# Design review: a minibinder against a START-like domain

An asparagine sits at the centre of this site, on a strand it shares with a leucine, a glutamine and an arginine. The target is a START-like domain-containing protein from Bacteroidaceae, and the binder is an 88-residue miniprotein. All structures and binding outcomes here come from computation, and none has been measured.

Target sequence: MESMKKKIRIEYPLNPASGSILWGAISTPSGLQRWFADNVSKINKTYTFKWGKTETRNAEILNQRTESFIRFHWIDDDPKTYFELKIHYNELTKDHLLEVTDFAIPGEEEDTRNLWNSQIEILRRICGV

Starting binder: SKEITFVYEGITTAEIEKLLSPEELRGILKDDNVELKVVAELNENDSFIGFLTRESLDFFREDMLEFLSDFPPSAKFKVTLTIIVKPQ

Backbone model:
Amino acid sequence: MESMKKKIRIEYPLNPASGSILWGAISTPSGLQRWFADNVSKINKTYTFKWGKTETRNAEILNQRTESFIRFHWIDDDPKTYFELKIHYNELTKDHLLEVTDFAIPGEEEDTRNLWNSQIEILRRICGV
Amino acid sequence: SKEITFVYEGITTAEIEKLLSPEELRGILKDDNVELKVVAELNENDSFIGFLTRESLDFFREDMLEFLSDFPPSAKFKVTLTIIVKPQ
């Protein structure tokens, strides 16, 4: 069996000021620049993410639904992989949940989760109370 | 690259599914240098955008059908298709 990345899914309870603020944070260059990368730009469907002076990575939007989810494919990764940021809202409890879907190298699932945990802590501070 | 845009006003979910059937999409995406951008809008807050090639057709269709399933048969959408042909 050839080595294949494994799908992981992580749920983060969040308390944003509003669902629209959370959507802007996960879907726009200016929003993503506040928590996900140091610099984010977009040309058409292509997002360019930069960290520090030397690290640059490009992703393309696969699909998005306004106020709901955005799915990206890292251009340099296996064509079957993606990462996705999806907002769930419970009308009864008024709670928001951010669902992260990613693909991890086998044996690196925990490292991938830890990276997301760190990034989502930044997002939590900029979106919530 | 060359782009051709088609706009369909006031079409229903059933009409969208027929317009973007697997057979229609495979025909549009016959060549590897073709991309398709799809925008389906009911209003400012209810819209769907997909960028697809022949390789991503299945991802697109799954999400498109899920989006459409949230609306009644009477819902009327504006659908914009942009066919992008890149140099080979």

The central asparagine is the target's Asn63. At the start, the binder's third strand pairs with the target backbone, with Ser47 bonding to Thr66, Ile49 to Gln64 and Phe51 to Leu62. The binder's Phe48 and Asp63 rest against Asn63, and its Phe67 against Arg65. Salt bridges join the binder's Glu35, Asp63, Glu66 and Asp70 to the target's Lys45, Arg71, Lys86 and Arg65, respectively.

Each step edits the binder and is compared with the running best, initially the starting design.

## 1. Position 49

Affinity annotation (p.Ile49Thr): a predicted improvement over the running best. On the binder's pairing strand, Ile49 both packs against the target's Gln64 and hydrogen-bonds to its backbone. Threonine keeps the bond and gives up the packing. It retains the branched shape that favors strands, and its hydroxyl may suit these polar surroundings better. The edit is carried forward.

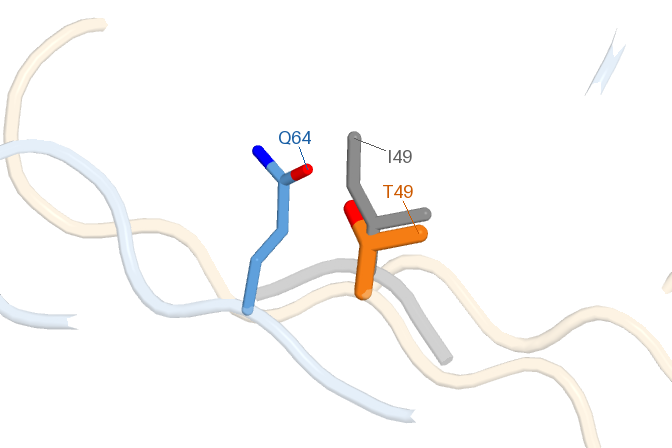
The binder's p.Ile49Thr beside the target's Gln64, with the old side chain gray, the new one orange and target residues blue. Dashes in these pictures mark polar contacts in a single prediction; some don't hold up in repeat predictions, and the text doesn't count them.

## 2. Positions 63 and 66

p.Asp63Thr with p.Glu66Gln in the binder: likely a far poorer binder than the running best. No reliable complex emerges. In the binder's third helix, Asp63 otherwise hydrogen-bonds to the target's Asn63, packs against it and Phe69, and pairs with Arg71, while Glu66 only grazes the target's Lys86. Removing two negative charges near basic residues may be costly, but neither edit is isolated.

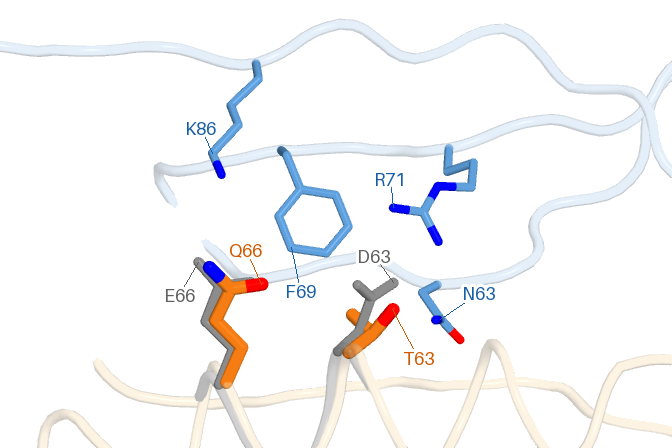
p.Asp63Thr and p.Glu66Gln overlaid on the earlier pose, near the target's Asn63, Phe69, Arg71 and Lys86.

## 3. Positions 51 and 63

When p.Phe51Trp and p.Asp63Pro are introduced, the modelled complex with the target is much tighter. The binder's Trp51 keeps the backbone bond to the target's Leu62 and the packing on Lys45 and Ile61, and its larger ring also reaches Gln64. Pro63 still rests on the target's Asn63, but gives up the aspartate's hydrogen bond, Phe69 contact and Arg71 salt bridge.

Nearby, the binder's Phe59 gains packing against the target's Leu62 and Lys80. Broader aromatic contact and a reseated helix plausibly outweigh the lost polar bonds, though the credit belongs to the pair. Both edits are carried forward.

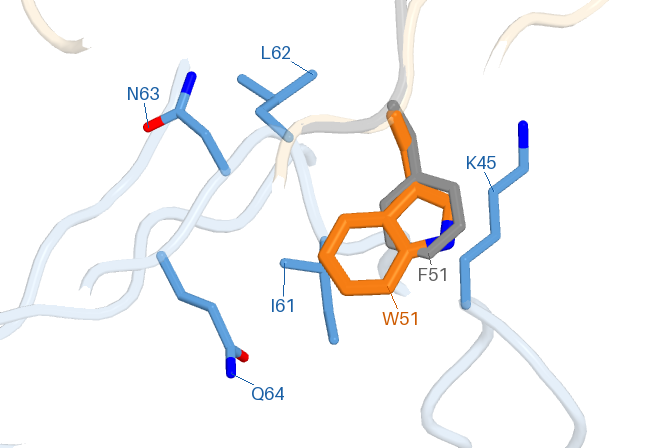
p.Phe51Trp among the target's Lys45, Ile61, Leu62, Asn63 and Gln64.

## 4. Positions 47 and 48

Affinity annotation (p.Ser47Tyr, p.Phe48Leu): a steep predicted decline from the running best. The model cannot place this binder with confidence. On the pairing strand of the running best, Ser47 makes backbone and side-chain hydrogen bonds with the target's Thr66, and Phe48 lies against Asn63. Tyrosine may be too bulky for the first role, or leucine a poor replacement for the flat ring.

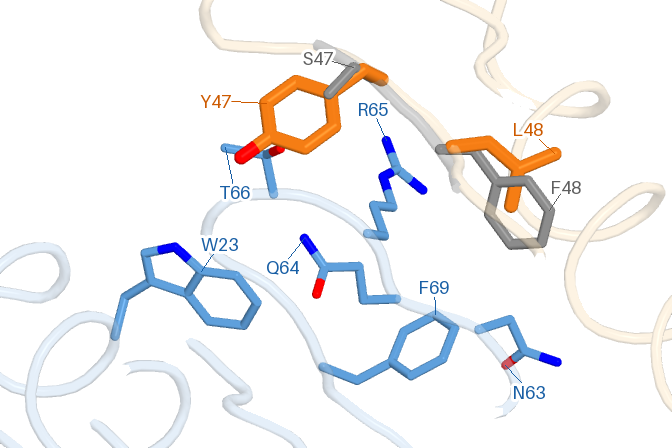
p.Ser47Tyr and p.Phe48Leu overlaid on the earlier pose, near the target's Asn63, Gln64, Arg65 and Thr66.

## 5. Positions 47 and 53

p.Ser47Glu with p.Thr53Glu in the binder: expected to bind far less well than the running best. The binder's Glu47 leaves the target's Thr66, packs and forms a salt bridge with Lys45, and bonds to the backbone of Gln64. In the following loop, Thr53 only brushes the target's Lys45, and Glu53 finds no lasting partner. The switch of backbone partner suggests that the strand slips out of register, which the new salt bridge apparently cannot offset.

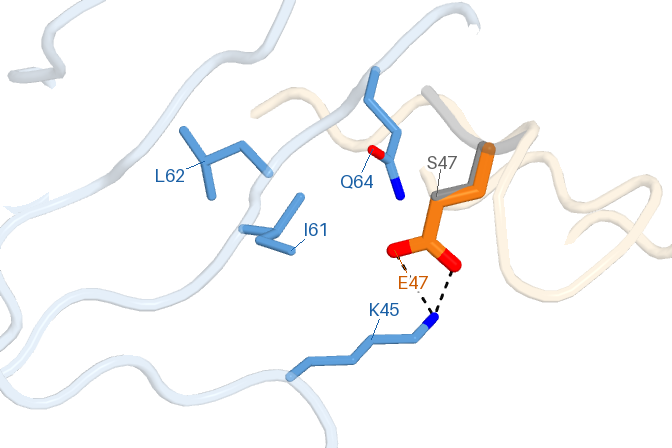
p.Ser47Glu with the old binder overlaid on the new pose, near the target's Lys45, Ile61, Leu62 and Gln64.

## 6. Positions 66 and 70

When p.Glu66Arg and p.Asp70Glu are introduced, the complex is predicted to be much weaker. Its geometry becomes uncertain. In the running best, the helix residues Glu66 and Asp70 form salt bridges with the target's Lys86 and Arg65. Arginine would bring a positive charge toward that lysine, a likelier problem than lengthening an acid, though the edits are not tested apart.

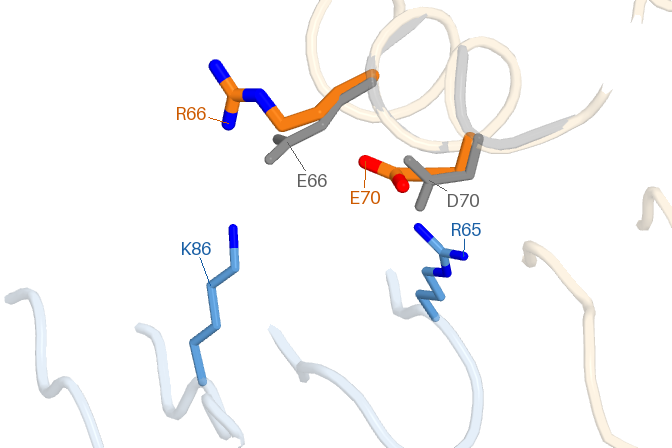
p.Glu66Arg and p.Asp70Glu overlaid on the earlier pose, near the target's Arg65 and Lys86.

## 7. Positions 50 and 66

Affinity annotation (p.Gly50Leu, p.Glu66Tyr): a large computed decline from the running best. No dependable binding mode is found. The binder's Gly50 sits within the pairing strand, just touching the target's Leu62 and Asn63, where a leucine may not fit. Tyrosine at 66 also removes the charge that pairs with the target's Lys86. Either could account for the loss.

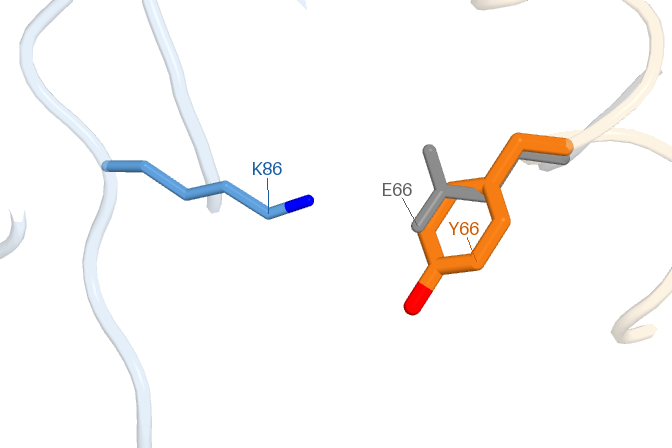
p.Glu66Tyr overlaid on the earlier pose, beside the target's Lys86.

## 8. Positions 49 and 63

p.Thr49Ile with p.Pro63Arg in the binder: likely a much poorer binder than the running best. The placement is unreliable, leaving no assurance of Thr49's former backbone bond to the target's Gln64 or Pro63's former contact with Asn63. Isoleucine supports strand pairing in the starting design, so more suspicion falls on arginine, which is long and shares the charge of the target's nearby Arg71.

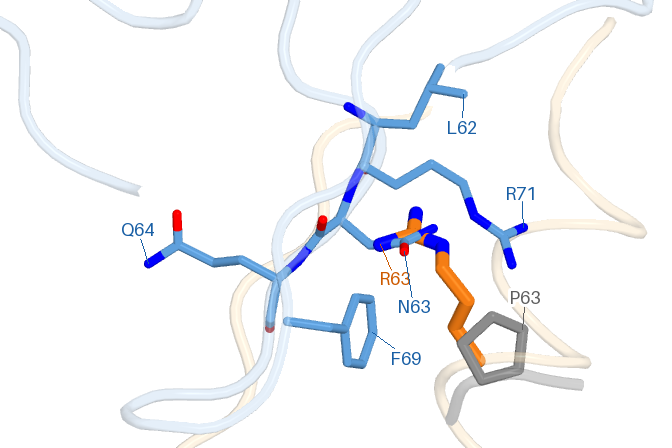
p.Pro63Arg overlaid on the earlier pose, near the target's Asn63, Phe69 and Arg71.

## 9. Position 39

When p.Val39Leu is introduced, the modelled complex is far weaker. The binder no longer docks convincingly. Val39, on its second strand, has no stable contact with the target, so interface contacts do not explain the result. A disturbance of the binder's own packing is one possibility.

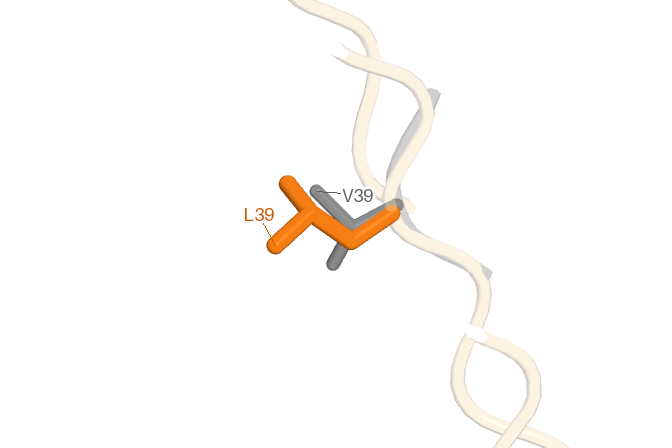
p.Val39Leu overlaid on the earlier pose, with no target residue close enough to draw.

## 10. Positions 47 and 67

Affinity annotation (p.Ser47Phe, p.Phe67Leu): a sharp predicted decline from the running best. The model settles on no trustworthy arrangement. Phenylalanine lacks the hydroxyl that the binder's Ser47 offers the target's Thr66, and leucine lacks the ring that Phe67 lays against Arg65. Aromatic faces suit arginine's flat, charged end, so both changes could hurt.

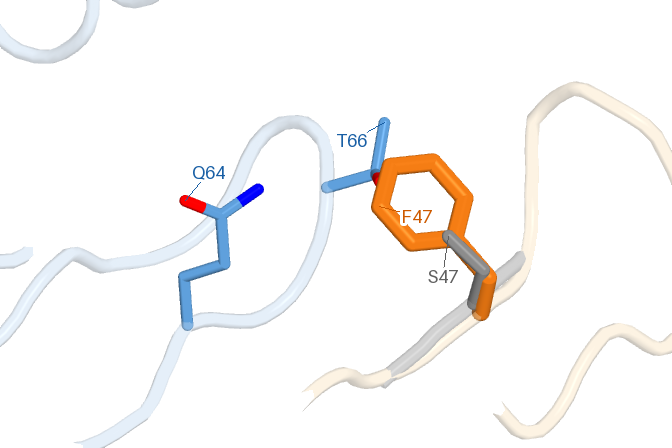
p.Ser47Phe overlaid on the earlier pose, near the target's Gln64 and Thr66.

## 11. Position 63

p.Pro63His in the binder: expected to be a far poorer binder than the running best. This edit alone leaves the complex without a credible pose. The binder's Pro63 packs compactly on the target's Asn63, and histidine may be too large there or may change how the helix sits. Size alone cannot explain the preference, since the small aspartate and threonine also appear in lower-ranked designs.

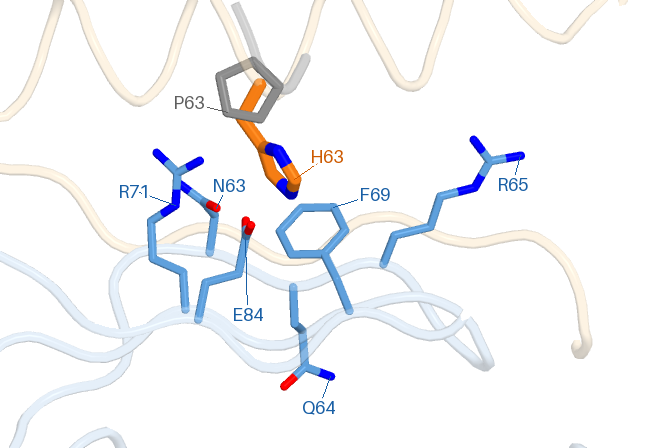
p.Pro63His overlaid on the earlier pose, near the target's Asn63, Arg65, Phe69 and Arg71.

## 12. Positions 66 and 67

When p.Glu66Asp and p.Phe67His are introduced, the predicted complex is much weaker. How the partners meet is left unresolved. Aspartate keeps the charge of the binder's Glu66 but may fall short of the target's Lys86. Histidine offers the target's Arg65 a smaller, more polar ring than Phe67 does. Their separate costs are unknown.

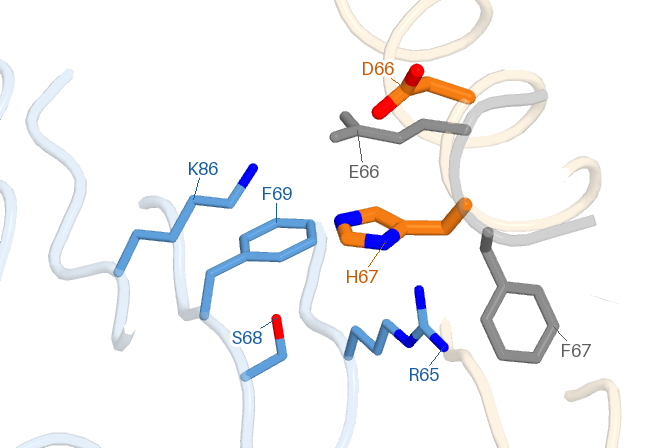
p.Phe67His and p.Glu66Asp overlaid on the earlier pose, near the target's Arg65, Ser68, Phe69 and Lys86.

## 13. Positions 44 and 86

Affinity annotation (p.Glu44Pro, p.Lys86His): a computed improvement over the running best. Both positions lie in binder loops. Residue 44 only skims the target's Thr66 before and after, and the binder's residue 86 has no persistent target contact in either form. The contacts do not explain the gain, although proline might stiffen the approach to the pairing strand. Both edits are carried forward.

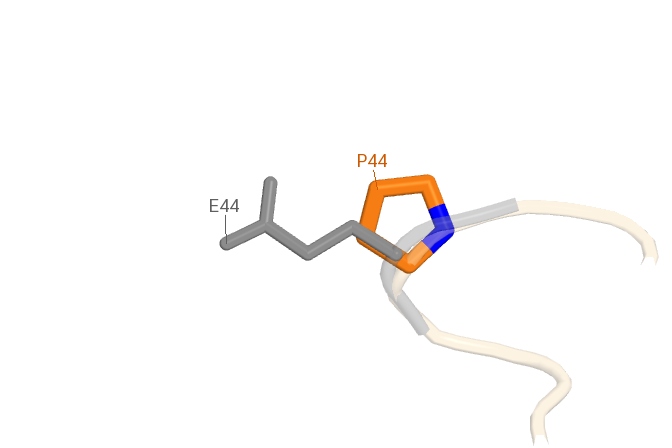
p.Glu44Pro, with no target residue close enough to draw.

## 14. Positions 59 and 67

p.Phe59Met with p.Phe67Trp in the binder: likely a much poorer binder than the running best. The helix residue Phe59 packs against the target's Leu62, Pro79, Lys80 and Tyr82, with a backbone hydrogen bond to Asn63. Met59 retains only Tyr82, while Trp67 stays against Arg65.

The binder's Asp46 gains a salt bridge to Arg65, but its Trp51 loses Gln64, Asp58 loses its salt bridge to Lys80, and Pro63 leaves Asn63. Such scattered losses suggest that the whole binder shifts.

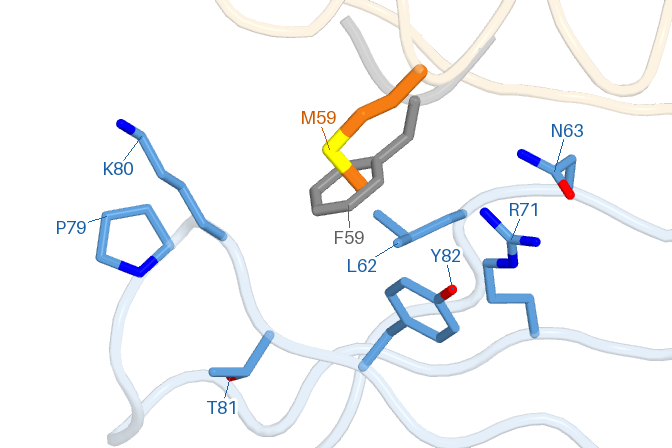
p.Phe59Met among the target's Leu62, Asn63, Pro79, Lys80 and Tyr82.

## 15. Positions 48 and 71

When p.Phe48Tyr and p.Phe71Asp are introduced, the computed complex is far weaker. Tyr48 keeps its packing on the target's Asn63, adds a hydrogen bond to it and reaches Phe69. The binder's loop residue 71 goes from grazing the target's Arg65 to forming a salt bridge with it, as Asp46 now does too.

The binder's Ser47 also gains a backbone bond to Thr66, and its Phe60 meets Leu62. However, Trp51 parts from the target's Gln64, Asp58 from Lys80 and Phe59 from Leu62. The new contacts seem to come at the expense of more valuable ones.

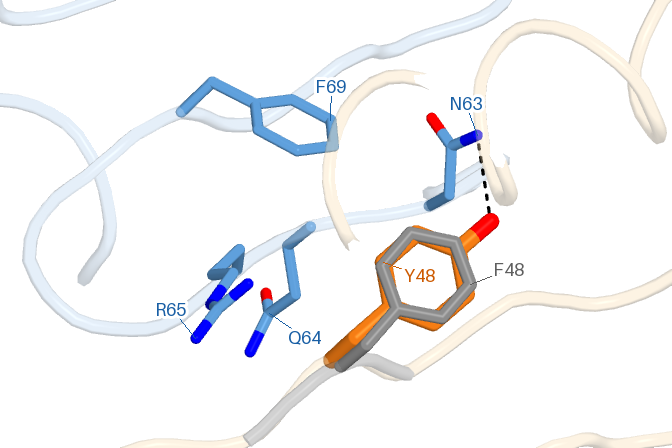
p.Phe48Tyr beside the target's Asn63, Gln64, Arg65 and Phe69.

## 16. Positions 51 and 59

Affinity annotation (p.Trp51Glu, p.Phe59Pro): a major predicted decline from the running best. No well-defined complex remains. The binder loses both the ring covering the target's Lys45, Ile61 and Gln64 and the ring set among Leu62, Pro79, Lys80 and Tyr82. Neither replacement offers a comparable surface, and proline may also distort the helix at this position.

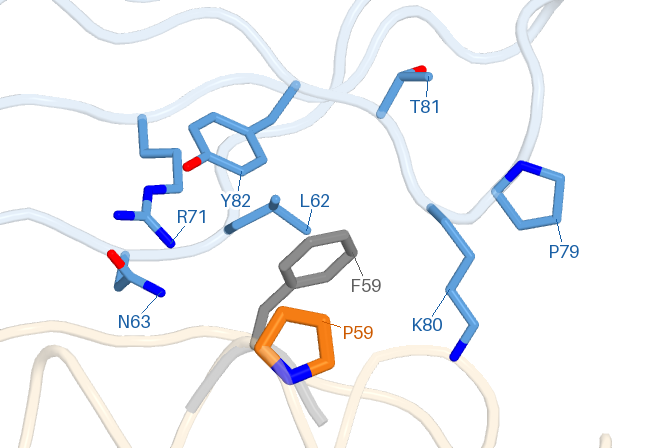
p.Phe59Pro overlaid on the earlier pose, near the target's Leu62, Pro79, Lys80 and Tyr82.

## 17. Positions 46 and 59

p.Asp46Glu with p.Phe59Val in the binder: expected to bind much less well than the running best. On the pairing strand, Glu46 turns a marginal contact with the target's Arg65 into a salt bridge. Val59 makes only glancing contact with Leu62, Asn63 and Arg71, and seems too short to fill the phenylalanine's place. Again the binder's Trp51 loses the target's Gln64, and Asp58 loses Lys80.

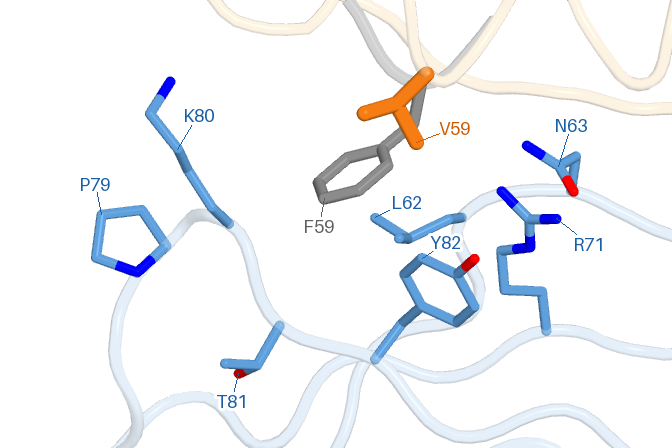
p.Phe59Val among the target's Leu62, Asn63, Arg71, Lys80 and Tyr82.

## 18. Positions 51 and 63

When p.Trp51Phe and p.Pro63Asp are introduced, the modelled complex is much weaker. The binder's Phe51 keeps the target's Lys45 and the Leu62 backbone bond but loses Ile61 and Gln64. Asp63 recovers its contacts with the target's Asn63, Phe69 and Arg71, while Asp58 loses Lys80. Reversing step 3 supports the value of tryptophan and proline together, without separating their contributions.

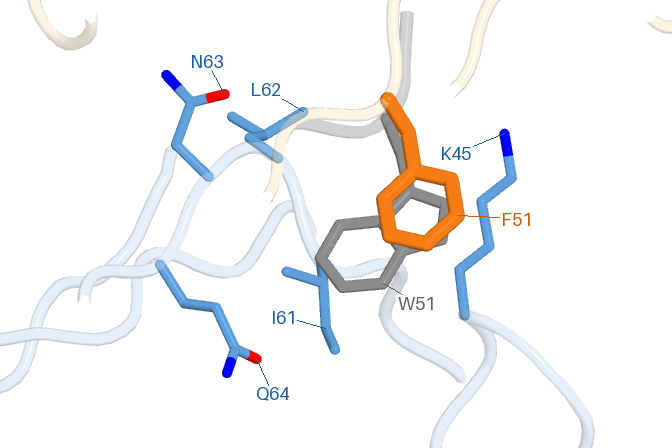
p.Trp51Phe among the target's Lys45, Ile61, Leu62, Asn63 and Gln64.

## 19. Positions 35 and 59

Affinity annotation (p.Glu35Asp, p.Phe59Met): no clear predicted departure from the running best. On the binder's second strand, Asp35 keeps the salt bridge to the target's Lys45 but loses the packing. Met59 holds Leu62 and Lys80, giving up Pro79, Tyr82 and the bond to Asn63, while the binder's Phe48 gains the target's Phe69.

A long hydrophobic side chain can apparently stand in for the ring here. This points toward Trp67, or its combination with methionine, as the difficulty in step 14. The running best stays unchanged.

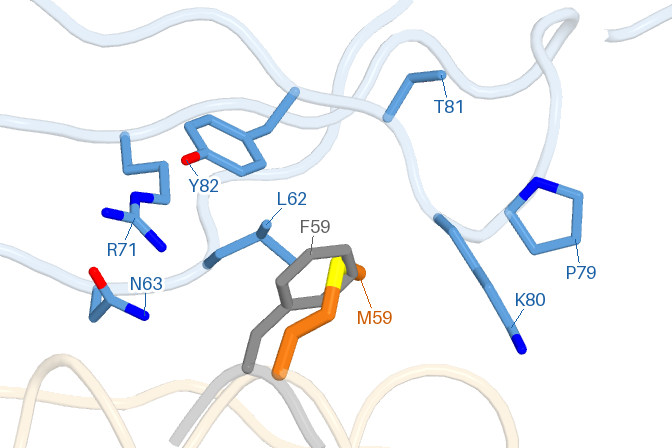
p.Phe59Met near the target's Leu62, Asn63, Pro79, Lys80 and Tyr82.

## The resulting design

The overall best comes from step 13 and carries p.Glu44Pro, p.Ile49Thr, p.Phe51Trp, p.Asp63Pro and p.Lys86His. It is predicted to bind far better than the start, with a confidently modelled interface.

Final binder: SKEITFVYEGITTAEIEKLLSPEELRGILKDDNVELKVVAELNPNDSFTGWLTRESLDFFREPMLEFLSDFPPSAKFKVTLTIIVHPQ

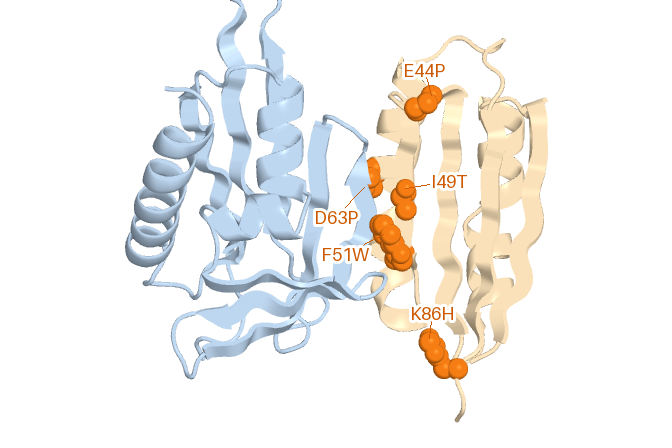
The final complex, with the target pale blue, the binder pale orange and side chains that differ from the start as orange spheres.

## What this target wants

The predictions favor a binder strand paired in register with the target's Thr66, Gln64 and Leu62. Along it, they favor serine at 47, phenylalanine at 48, threonine at 49, glycine at 50 and a broad tryptophan at 51 covering the target's Lys45, Ile61 and Gln64.

On the binder's helix, they favor a large hydrophobic residue at 59, phenylalanine or possibly methionine, against the target's Leu62 and Lys80. Proline at 63, selected together with Trp51, rests on the target's Asn63, and phenylalanine at 67 on Arg65. Acids at binder positions 35, 58, 66 and 70 meet the target's Lys45, Lys80, Lys86 and Arg65. Many of these preferences rest on paired edits and remain tentative.

The predictions argue against larger residues at binder position 47, short ones at 59, histidine or arginine at 63, replacing Glu66 or Phe67, and leucine at 39 despite its distance from the target. Extra salt bridges are no guarantee of progress: every variant that adds one to the target's Arg65 also loses the Trp51–Gln64 and Asp58–Lys80 contacts and is predicted to bind far less well.